# Mutating a minibinder against a Rhodospirillales thermonuclease family protein

A surface that mixes charged and nonpolar groups sets a binder two tasks. It must cover greasy side chains closely, and it must offer charged ones something in return for the water it displaces. The site studied here, on a thermonuclease family protein from Rhodospirillales, posed both: valines, an isoleucine and aromatic rings lay among arginines and acidic residues.

Target sequence: MLSLPAQGDVIGDARVLDGDTIDVAGERIRLHGIDAPEKRQTCTVAGVGYDCGKNATRILTGVIDGREVTCKGNKRDRYGRLIAVCYVGDENVNAEMVREGWALAYRRYAKDYVRQESEARAAGSGVWRGEFVEPWVWRRRGRSAH

Starting binder, 74 residues: NEEIEEIKEEIVEEIIKEAEPKLSEEELEELRKEIEKELEDFLKAFKIKYNLDPLRTFMRLFAKGVKYEFIAKR

This is the structural model for those sequences.
Amino acid sequence: MLSLPAQGDVIGDARVLDGDTIDVAGERIRLHGIDAPEKRQTCTVAGVGYDCGKNATRILTGVIDGREVTCKGNKRDRYGRLIAVCYVGDENVNAEMVREGWALAYRRYAKDYVRQESEARAAGSGVWRGEFVEPWVWRRRGRSAH
Amino acid sequence: NEEIEEIKEEIVEEIIKEAEPKLSEEELEELRKEIEKELEDFLKAFKIKYNLDPLRTFMRLFAKGVKYEFIAKR
């Protein structure tokens, strides 16, 4: 059992905000080590656009499927979000998002999910099926568009 | 592709059964139509050439997401 509750864990029902952000028990959670397409981000398959941010959000919602979430973490980012690894039962939600190709391994901060990313890329899962801008690049373009 | 349609039908029925305890017959029919529409819209947009195993998992997670969103709005 990799996800047994411990003192200090954040436990409860989740509200999914986007592909790497949830609210649990009054805490805003940033899923550690992954970066999903931004809420409004689009991607392409053979030049045909689709809402990959919306899909990532929906997939995270489906991974959780209304089950109780246990989030483990003790650091906050500059926005006050708890940076955490989250579980439904003994399933690692962060890893599942990467394995399914709906989040990238965020190697700048952690190497935890590089293998899952390699698996998703090899299988052509999620965004790896087509073309996409890395979410961190997408965010920078939005901030510097002026 | 008839294989994709069979997978879609299997998944829709699976999700409808999961939702039966929480929804009326009328709501279940609305949910069925929503899942079918959302999956069909996605599949039509891509003309997908792929390994069926990743697609099956995607469709299941996607449909669970649609179900949850539908229930949460009620």

All structures and binding outcomes here were predicted by a computer model, and none was measured. Target residues are always labelled as such; all others belong to the binder.

In the starting model, F58, L61, F62 and V66 of the binder's third helix lay along a target helix bearing R58, I59 and V63. E38 and E69 formed salt bridges with target R58, while K64 and K67 paired with target D65 in the adjoining loop. From the second helix, F46 reached target V45 and Y50. Each mutant was built on the current lead, initially this starting design, and compared with it.

## E38→Q + F58→Y

Computed binding went down with E38→Q + F58→Y. Glutamine reduced the salt bridge with target R58 to a hydrogen bond. Tyrosine left the nonpolar contacts of F58, target I59 and W102, and hydrogen-bonded to the backbone of target G124, S125 and G126. T57 also lost contact with target E100. The new bonds may not have repaid the lost packing, though either mutation could have been responsible.

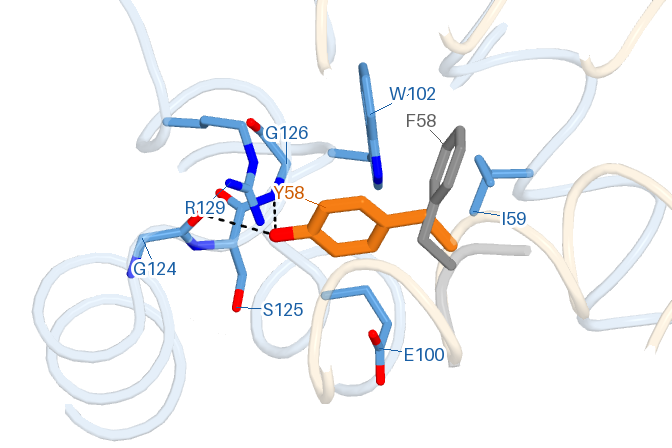
F58→Y near target I59, W102 and the G124–G126 loop, with the old side chain gray, the new one orange and target residues blue. These views use one predicted model apiece and draw its polar contacts as dashes; the text goes by what most predictions agree on, which may be fewer bonds.

## E18→R

The E18→R mutant was predicted to bind far worse. E18, in the first helix, sat near the like-charged target D65, so reversing its charge might have seemed helpful. Yet the model could not place the mutant reliably on the target, and the contacts offered no explanation.

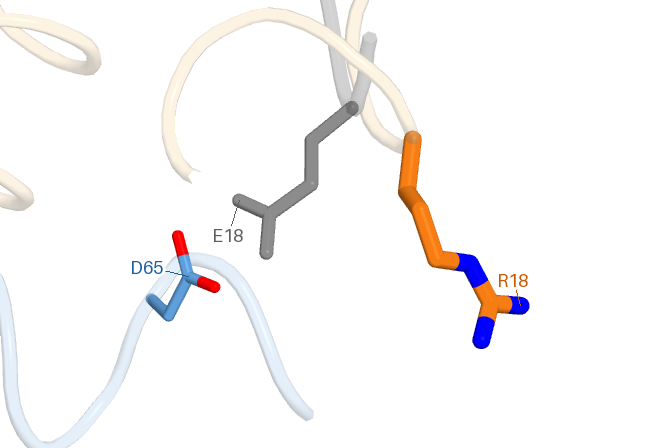
E18→R beside target D65, with the mutant laid onto the earlier design's pose.

## Y50→F + F58→L + Y68→F + E69→P

The calculation strongly disfavored Y50→F + F58→L + Y68→F + E69→P, and the complex became uncertain. Previously, Y50 had touched target R129, F58 target I59 and W102, and Y68 target T61 and G66. Proline removed the charge that paired E69 with target R58 and, lacking a backbone NH, may have disturbed the third helix. No single cause could be separated out.

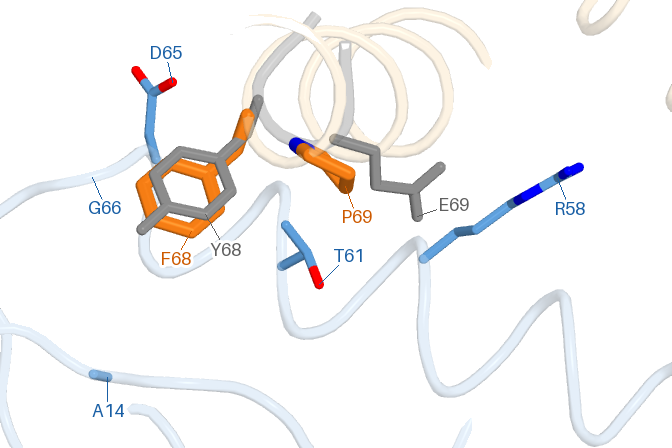
Y68→F + E69→P with target R58, T61, D65 and G66.

## K64→A

K64→A was predicted to impair binding. Lysine had rested against target G62 and D65 and formed a salt bridge with the aspartate, whereas alanine reached only the glycine. The loss suggested that a long, positive side chain was useful here, even with K67 also facing target D65.

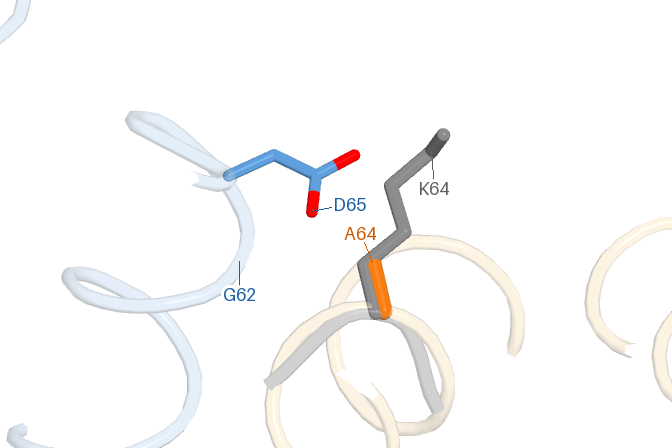
K64→A beside target G62 and D65.

## E18→L + E38→N

With E18→L + E38→N, computed binding fell sharply. The pair removed two negative charges, one near target D65 and one bridging to target R58. No dependable arrangement of the complex emerged, so what the leucine and asparagine did in their place remained unknown.

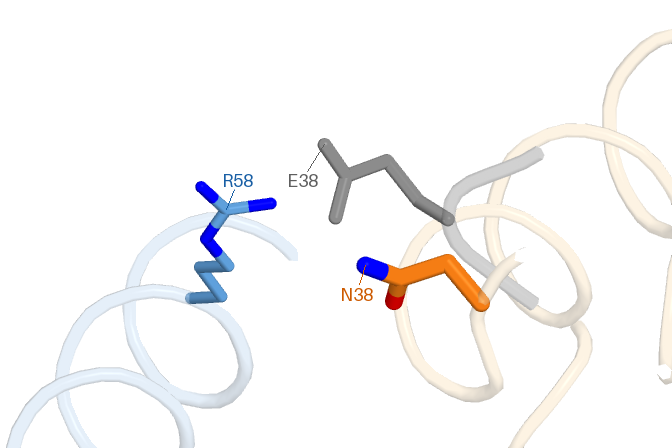
E38→N near target R58.

## K64→Y + V66→L

K64→Y + V66→L left predicted binding about unchanged. Tyrosine lay against target D65 but gave up the salt bridge and the contact with target G62. Leucine touched target R58, as valine had, and F42 lost contact with target N55. A level result from two mutations can mean that neither mattered or that they cancelled.

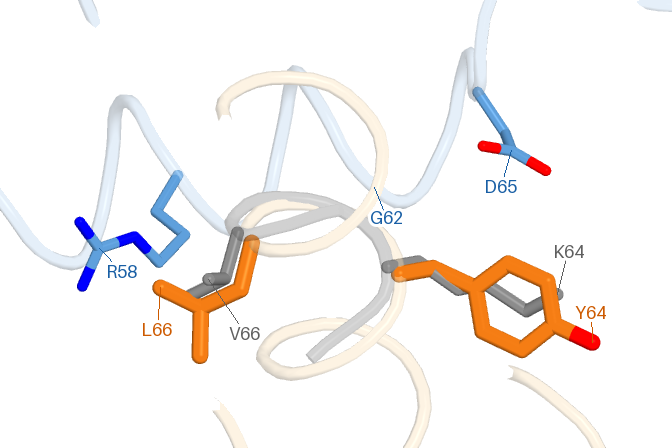
K64→Y + V66→L with target R58, G62 and D65.

## F46→Y + Y68→F

The F46→Y + Y68→F mutant was predicted to bind worse. Y46 kept the contacts with target V45 and Y50, added target R129 and hydrogen-bonded to the backbone of target G126. F68 lay on target T61 and G66 just as tyrosine had, while T57 lost target E100. The contacts did not clearly explain the decline, although a hydroxyl entering an interface must shed water, and one hydrogen bond may not cover that cost.

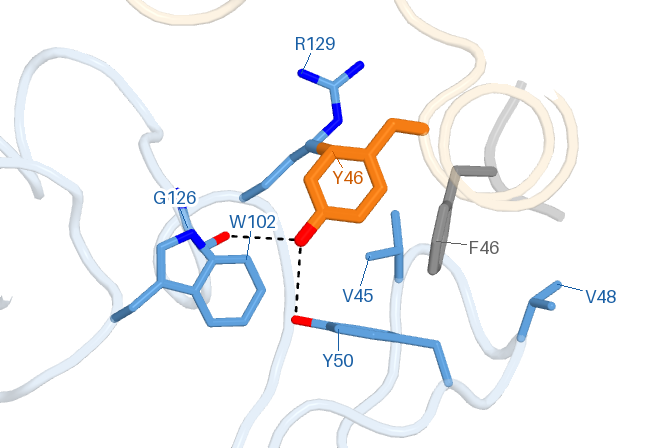
F46→Y among target V45, Y50, G126 and R129.

## V66→L

On its own, V66→L was predicted to improve binding, and this mutant became the current lead. Both side chains lay against target R58, and F42 again left target N55, so the gain was not evident from the contacts. Leucine may have fitted the arginine's hydrocarbon stem better, and it generally suits a helix better than valine. The result also implied that K64→Y had cancelled this benefit earlier.

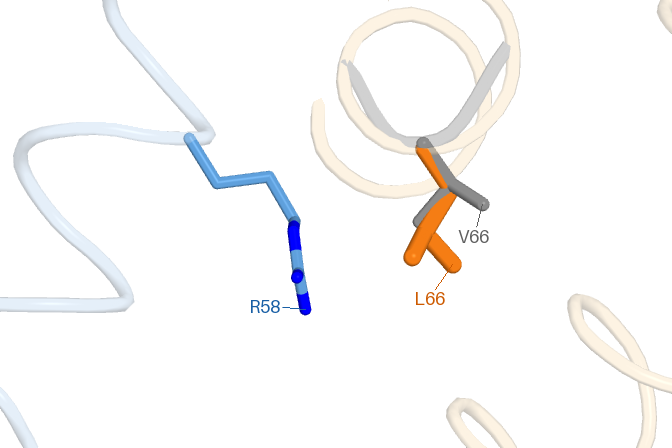
V66→L against target R58.

## F62→L + Y68→N

Computed binding held roughly steady with F62→L + Y68→N. Leucine retained the phenylalanine's contact with target R58 and added the nonpolar target I59. Asparagine gave up the ring's contacts with target T61 and G66 for a hydrogen bond to target D65. Together, the two aromatic rings appeared replaceable, but the pair was not kept.

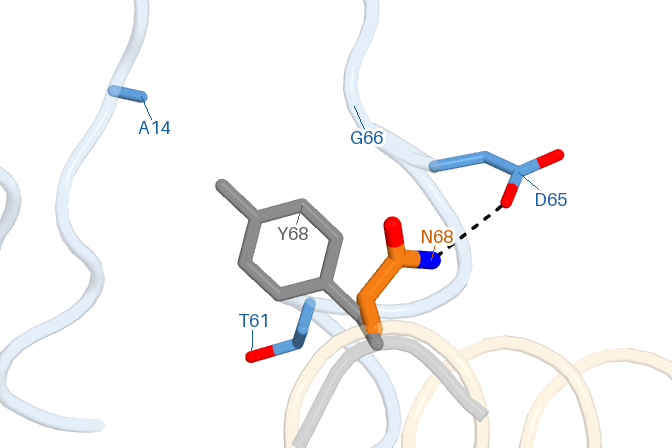
Y68→N near target T61, D65 and G66.

## F42→I + F46→Y + Y50→W + F58→M

F42→I + F46→Y + Y50→W + F58→M was disfavored by the calculation. I42 lost the hold that F42 had on target R129 in the current lead, and W50 only grazed that arginine. Y46 bonded to the backbone of target G126 but left target V45 and Y50, while M58 kept target W102 without target I59. Although F62 gained target N55, nonpolar packing thinned in several places, which probably explained the decline.

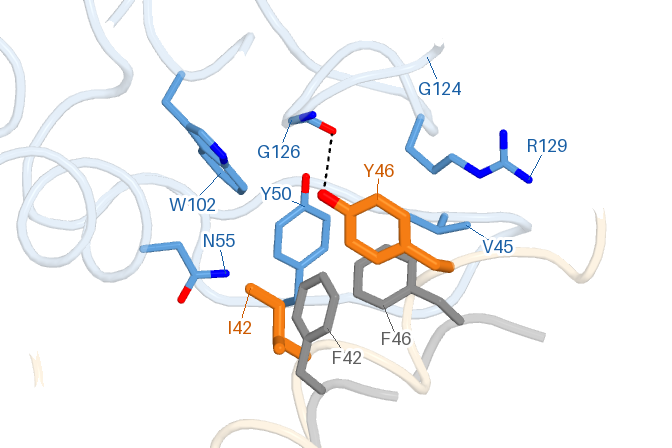
F42→I + F46→Y near target V45, Y50, N55, G126 and R129.

## L61→K

L61→K was predicted to bind worse. Leucine had touched target I59, V63 and E100. Lysine formed salt bridges with target E96 and E100, but lost target I59 and brought its charge close to target R99; T57 also left target E100. Exposed salt bridges compete with water, and these apparently did not offset the repulsion and lost nonpolar contact.

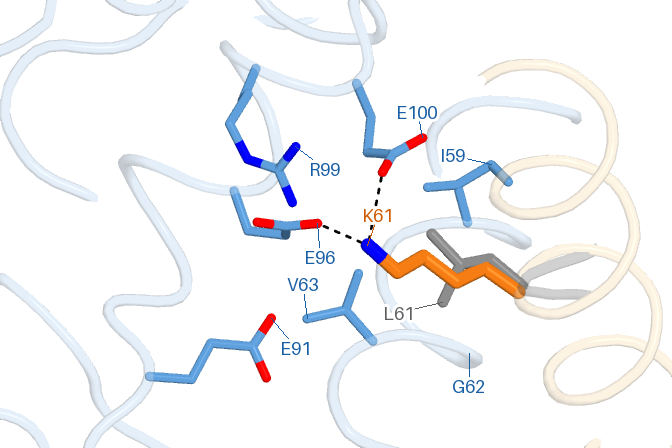
L61→K among target I59, V63, E96, R99 and E100.

## P54→Q + Y68→Q

Computed binding went up with P54→Q + Y68→Q, and both mutations were carried forward. Proline, early in the third helix, had only brushed target A123 and S125, whereas glutamine packed against the serine and hydrogen-bonded to it. Q68 kept target T61, which asparagine had not, and exchanged target G66 for a hydrogen bond to target D65. Both amides thus found polar partners, though their separate contributions were unknown.

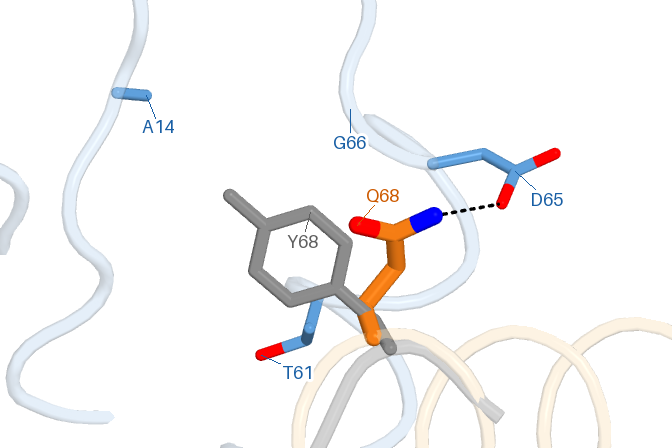
Y68→Q near target T61, D65 and G66.

## T57→N + F58→M + F62→R + G65→E

T57→N + F58→M + F62→R + G65→E was predicted to impair binding severely, and the model found no convincing way to dock it. T57 had only just reached target E100, but F58 and F62 had covered target I59 and its neighbors. Arginine at 62 would have put a positive charge beside target R58. Glutamate might have crowded the space where G65 skimmed target R58, T61 and G62. Both explanations remained conjecture.

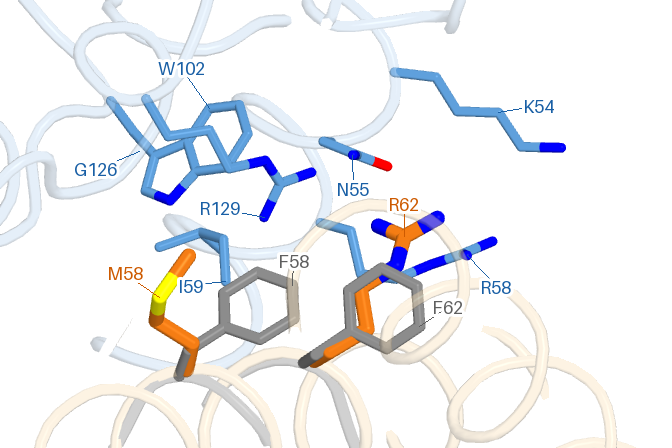
F58→M + F62→R near target R58, I59 and W102, with the mutant laid onto the earlier design's pose.

## E38→A + K64→E

The E38→A + K64→E mutant was predicted to bind much worse. Alanine lost the salt bridge to target R58 and scarcely reached it. E64 still lay against target G62 and D65, but now set acid against acid. Elsewhere, F46 regained target V45 and Y50 while F42 lost target R129. The repulsion at 64 was a plausible cause, given that merely removing the lysine had been costly, but it was not tested alone.

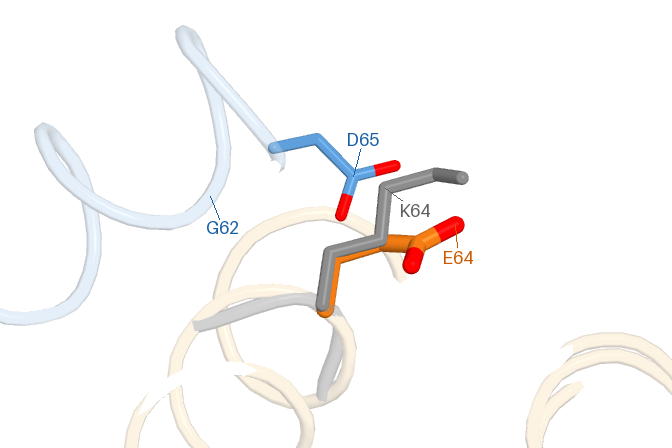
K64→E beside target G62 and D65.

## E38→Y

E38→Y made little difference to computed binding and was not retained. The salt bridge with target R58 disappeared, and the tyrosine made only glancing contact. In the current lead, that bridge was apparently dispensable, perhaps because E69 offered the arginine another partner.

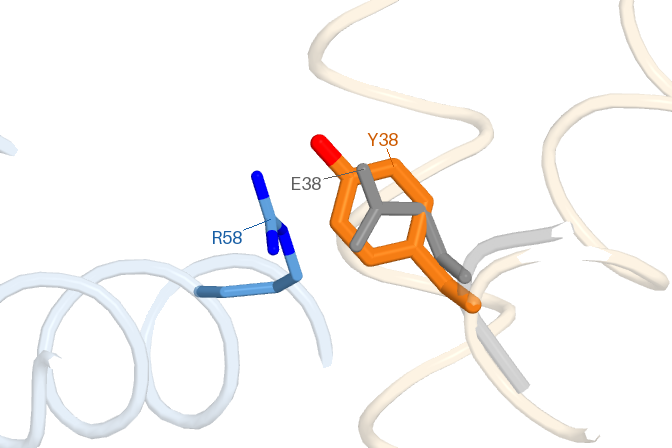
E38→Y near target R58.

## E18→S + F42→H + L66→A + K67→R

The calculation neither favored nor disfavored E18→S + F42→H + L66→A + K67→R, so the current lead stayed. Serine removed the like charge near target D65 and made no lasting contact. Histidine hydrogen-bonded to target N55, whereas F42 had touched target R129. A66 still met target R58, and R67 preserved the bridge to target D65.

Elsewhere, E34 gained a salt bridge with target R58 and K49 a backbone hydrogen bond to target R129, while F62 lost target I59 and Q68 its hydrogen bond to target D65. Gains and losses may have balanced.

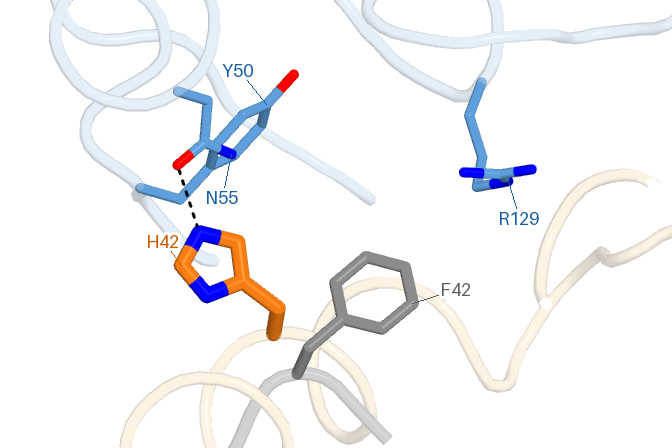
F42→H near target Y50, N55 and R129.

## L61→Y

L61→Y was predicted to bind about as well as the current lead and was set aside. Tyrosine kept the leucine's contacts with target I59, V63 and E100 and added hydrogen bonds to target E91 and E96, while F46 regained target V45 and Y50. Unlike lysine, it preserved the nonpolar packing and carried no charge, which may explain why it was tolerated.

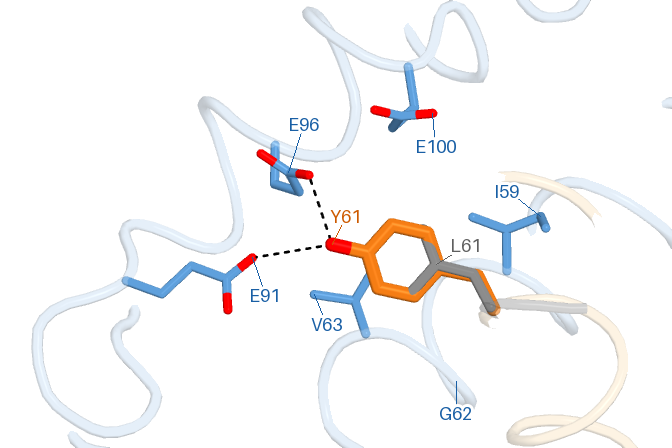
L61→Y among target I59, V63, E91, E96 and E100.

## E38→R

Computed binding was essentially unchanged by E38→R, and the current lead was kept. A salt bridge became a like-charge approach to target R58, while F46 again picked up target V45 and Y50. That packing may have compensated, or the charge at 38 may simply have mattered little. Along with E38→Y, this pointed to position 64 as the likelier source of the loss in E38→A + K64→E.

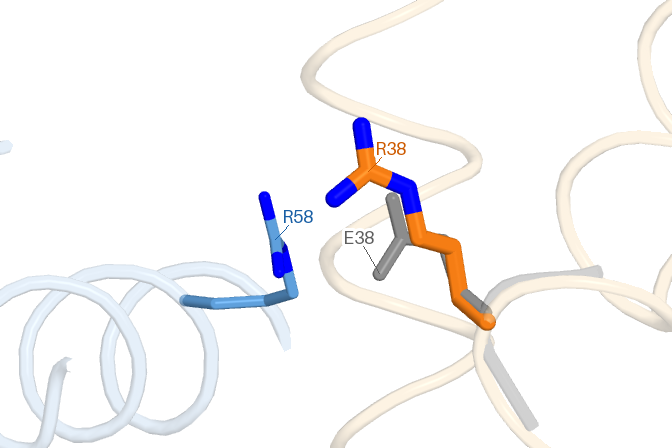
E38→R near target R58.

## A45→V + K49→H + Y50→Q + F62→L

A45→V + K49→H + Y50→Q + F62→L was favored by the calculation and became the current lead. Neither A45 nor K49 had held a consistent contact. Now the binder's V45 lay against target V45 and Y50, and H49 against target V45 and R129. Q50 gave up the tyrosine's faint contacts with target G124 and R129, and L62 added target N55 to target R58 and I59.

F46 also regained target V45 and Y50, and E38 packed against target R58. In exchange, F42 lost target R129, F58 lost target I59 and L61 lost target E100. Fuller coverage of the nonpolar patch around target V45 was a plausible source of the gain, but none of the four mutations was isolated.

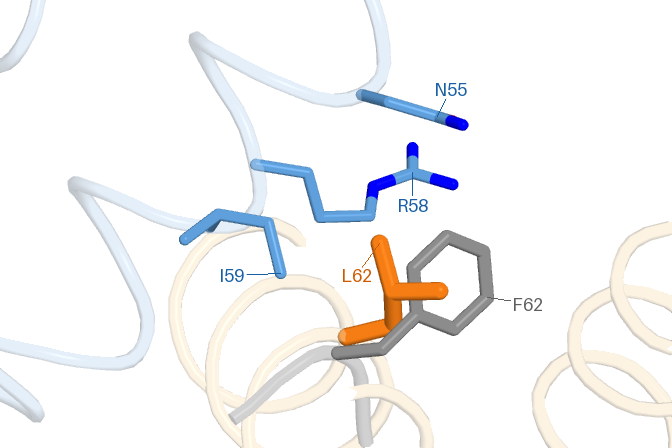
F62→L against target N55, R58 and I59.

## The resulting design

The best design overall carried A45→V + K49→H + Y50→Q + P54→Q + F62→L + V66→L + Y68→Q. It was predicted to bind far better than the starting design, with a confidently modelled interface.

Final binder: NEEIEEIKEEIVEEIIKEAEPKLSEEELEELRKEIEKELEDFLKVFKIHQNLDQLRTFMRLLAKGLKQEFIAKR

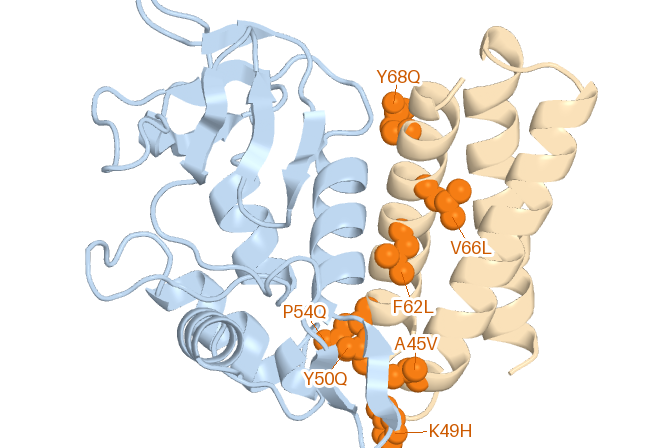
The whole final complex, with the target pale blue, the binder pale orange and side chains that differ from the start shown as orange spheres.

## What this target wants from a binder

The predictions favored a nonpolar center on the third helix. F58 lay against target W102 and the nearby loop, L61 covered target I59 and V63, and L62 and L66 flanked target R58. Leucine at 66 was the only improvement traced to a single mutation. Position 61 accepted tyrosine but not lysine. Every mutant that replaced F58 was predicted to bind worse, though always with other mutations present.

A second patch, around target V45, Y50 and R129, was well served in the model by valine at 45, phenylalanine at 46 and histidine at 49. Both mutants with tyrosine at 46 were disfavored, again in combinations.

At the edges, the calculation favored polar partners: glutamine at 54 for target S125, and lysine at 64, a positive residue at 67 and glutamine at 68 for target D65. E69 kept its salt bridge with target R58, whereas position 38 tolerated tyrosine and even arginine.

The predictions argued against shortening K64 or making it acidic, and against arginine at 18, however attractive that charge reversal looked. Proline at 69 and charged residues at 62 and 65 were also suspect, though tested only in groups. In general, new hydrogen bonds and salt bridges were not enough to raise computed binding when they came at the expense of nonpolar packing.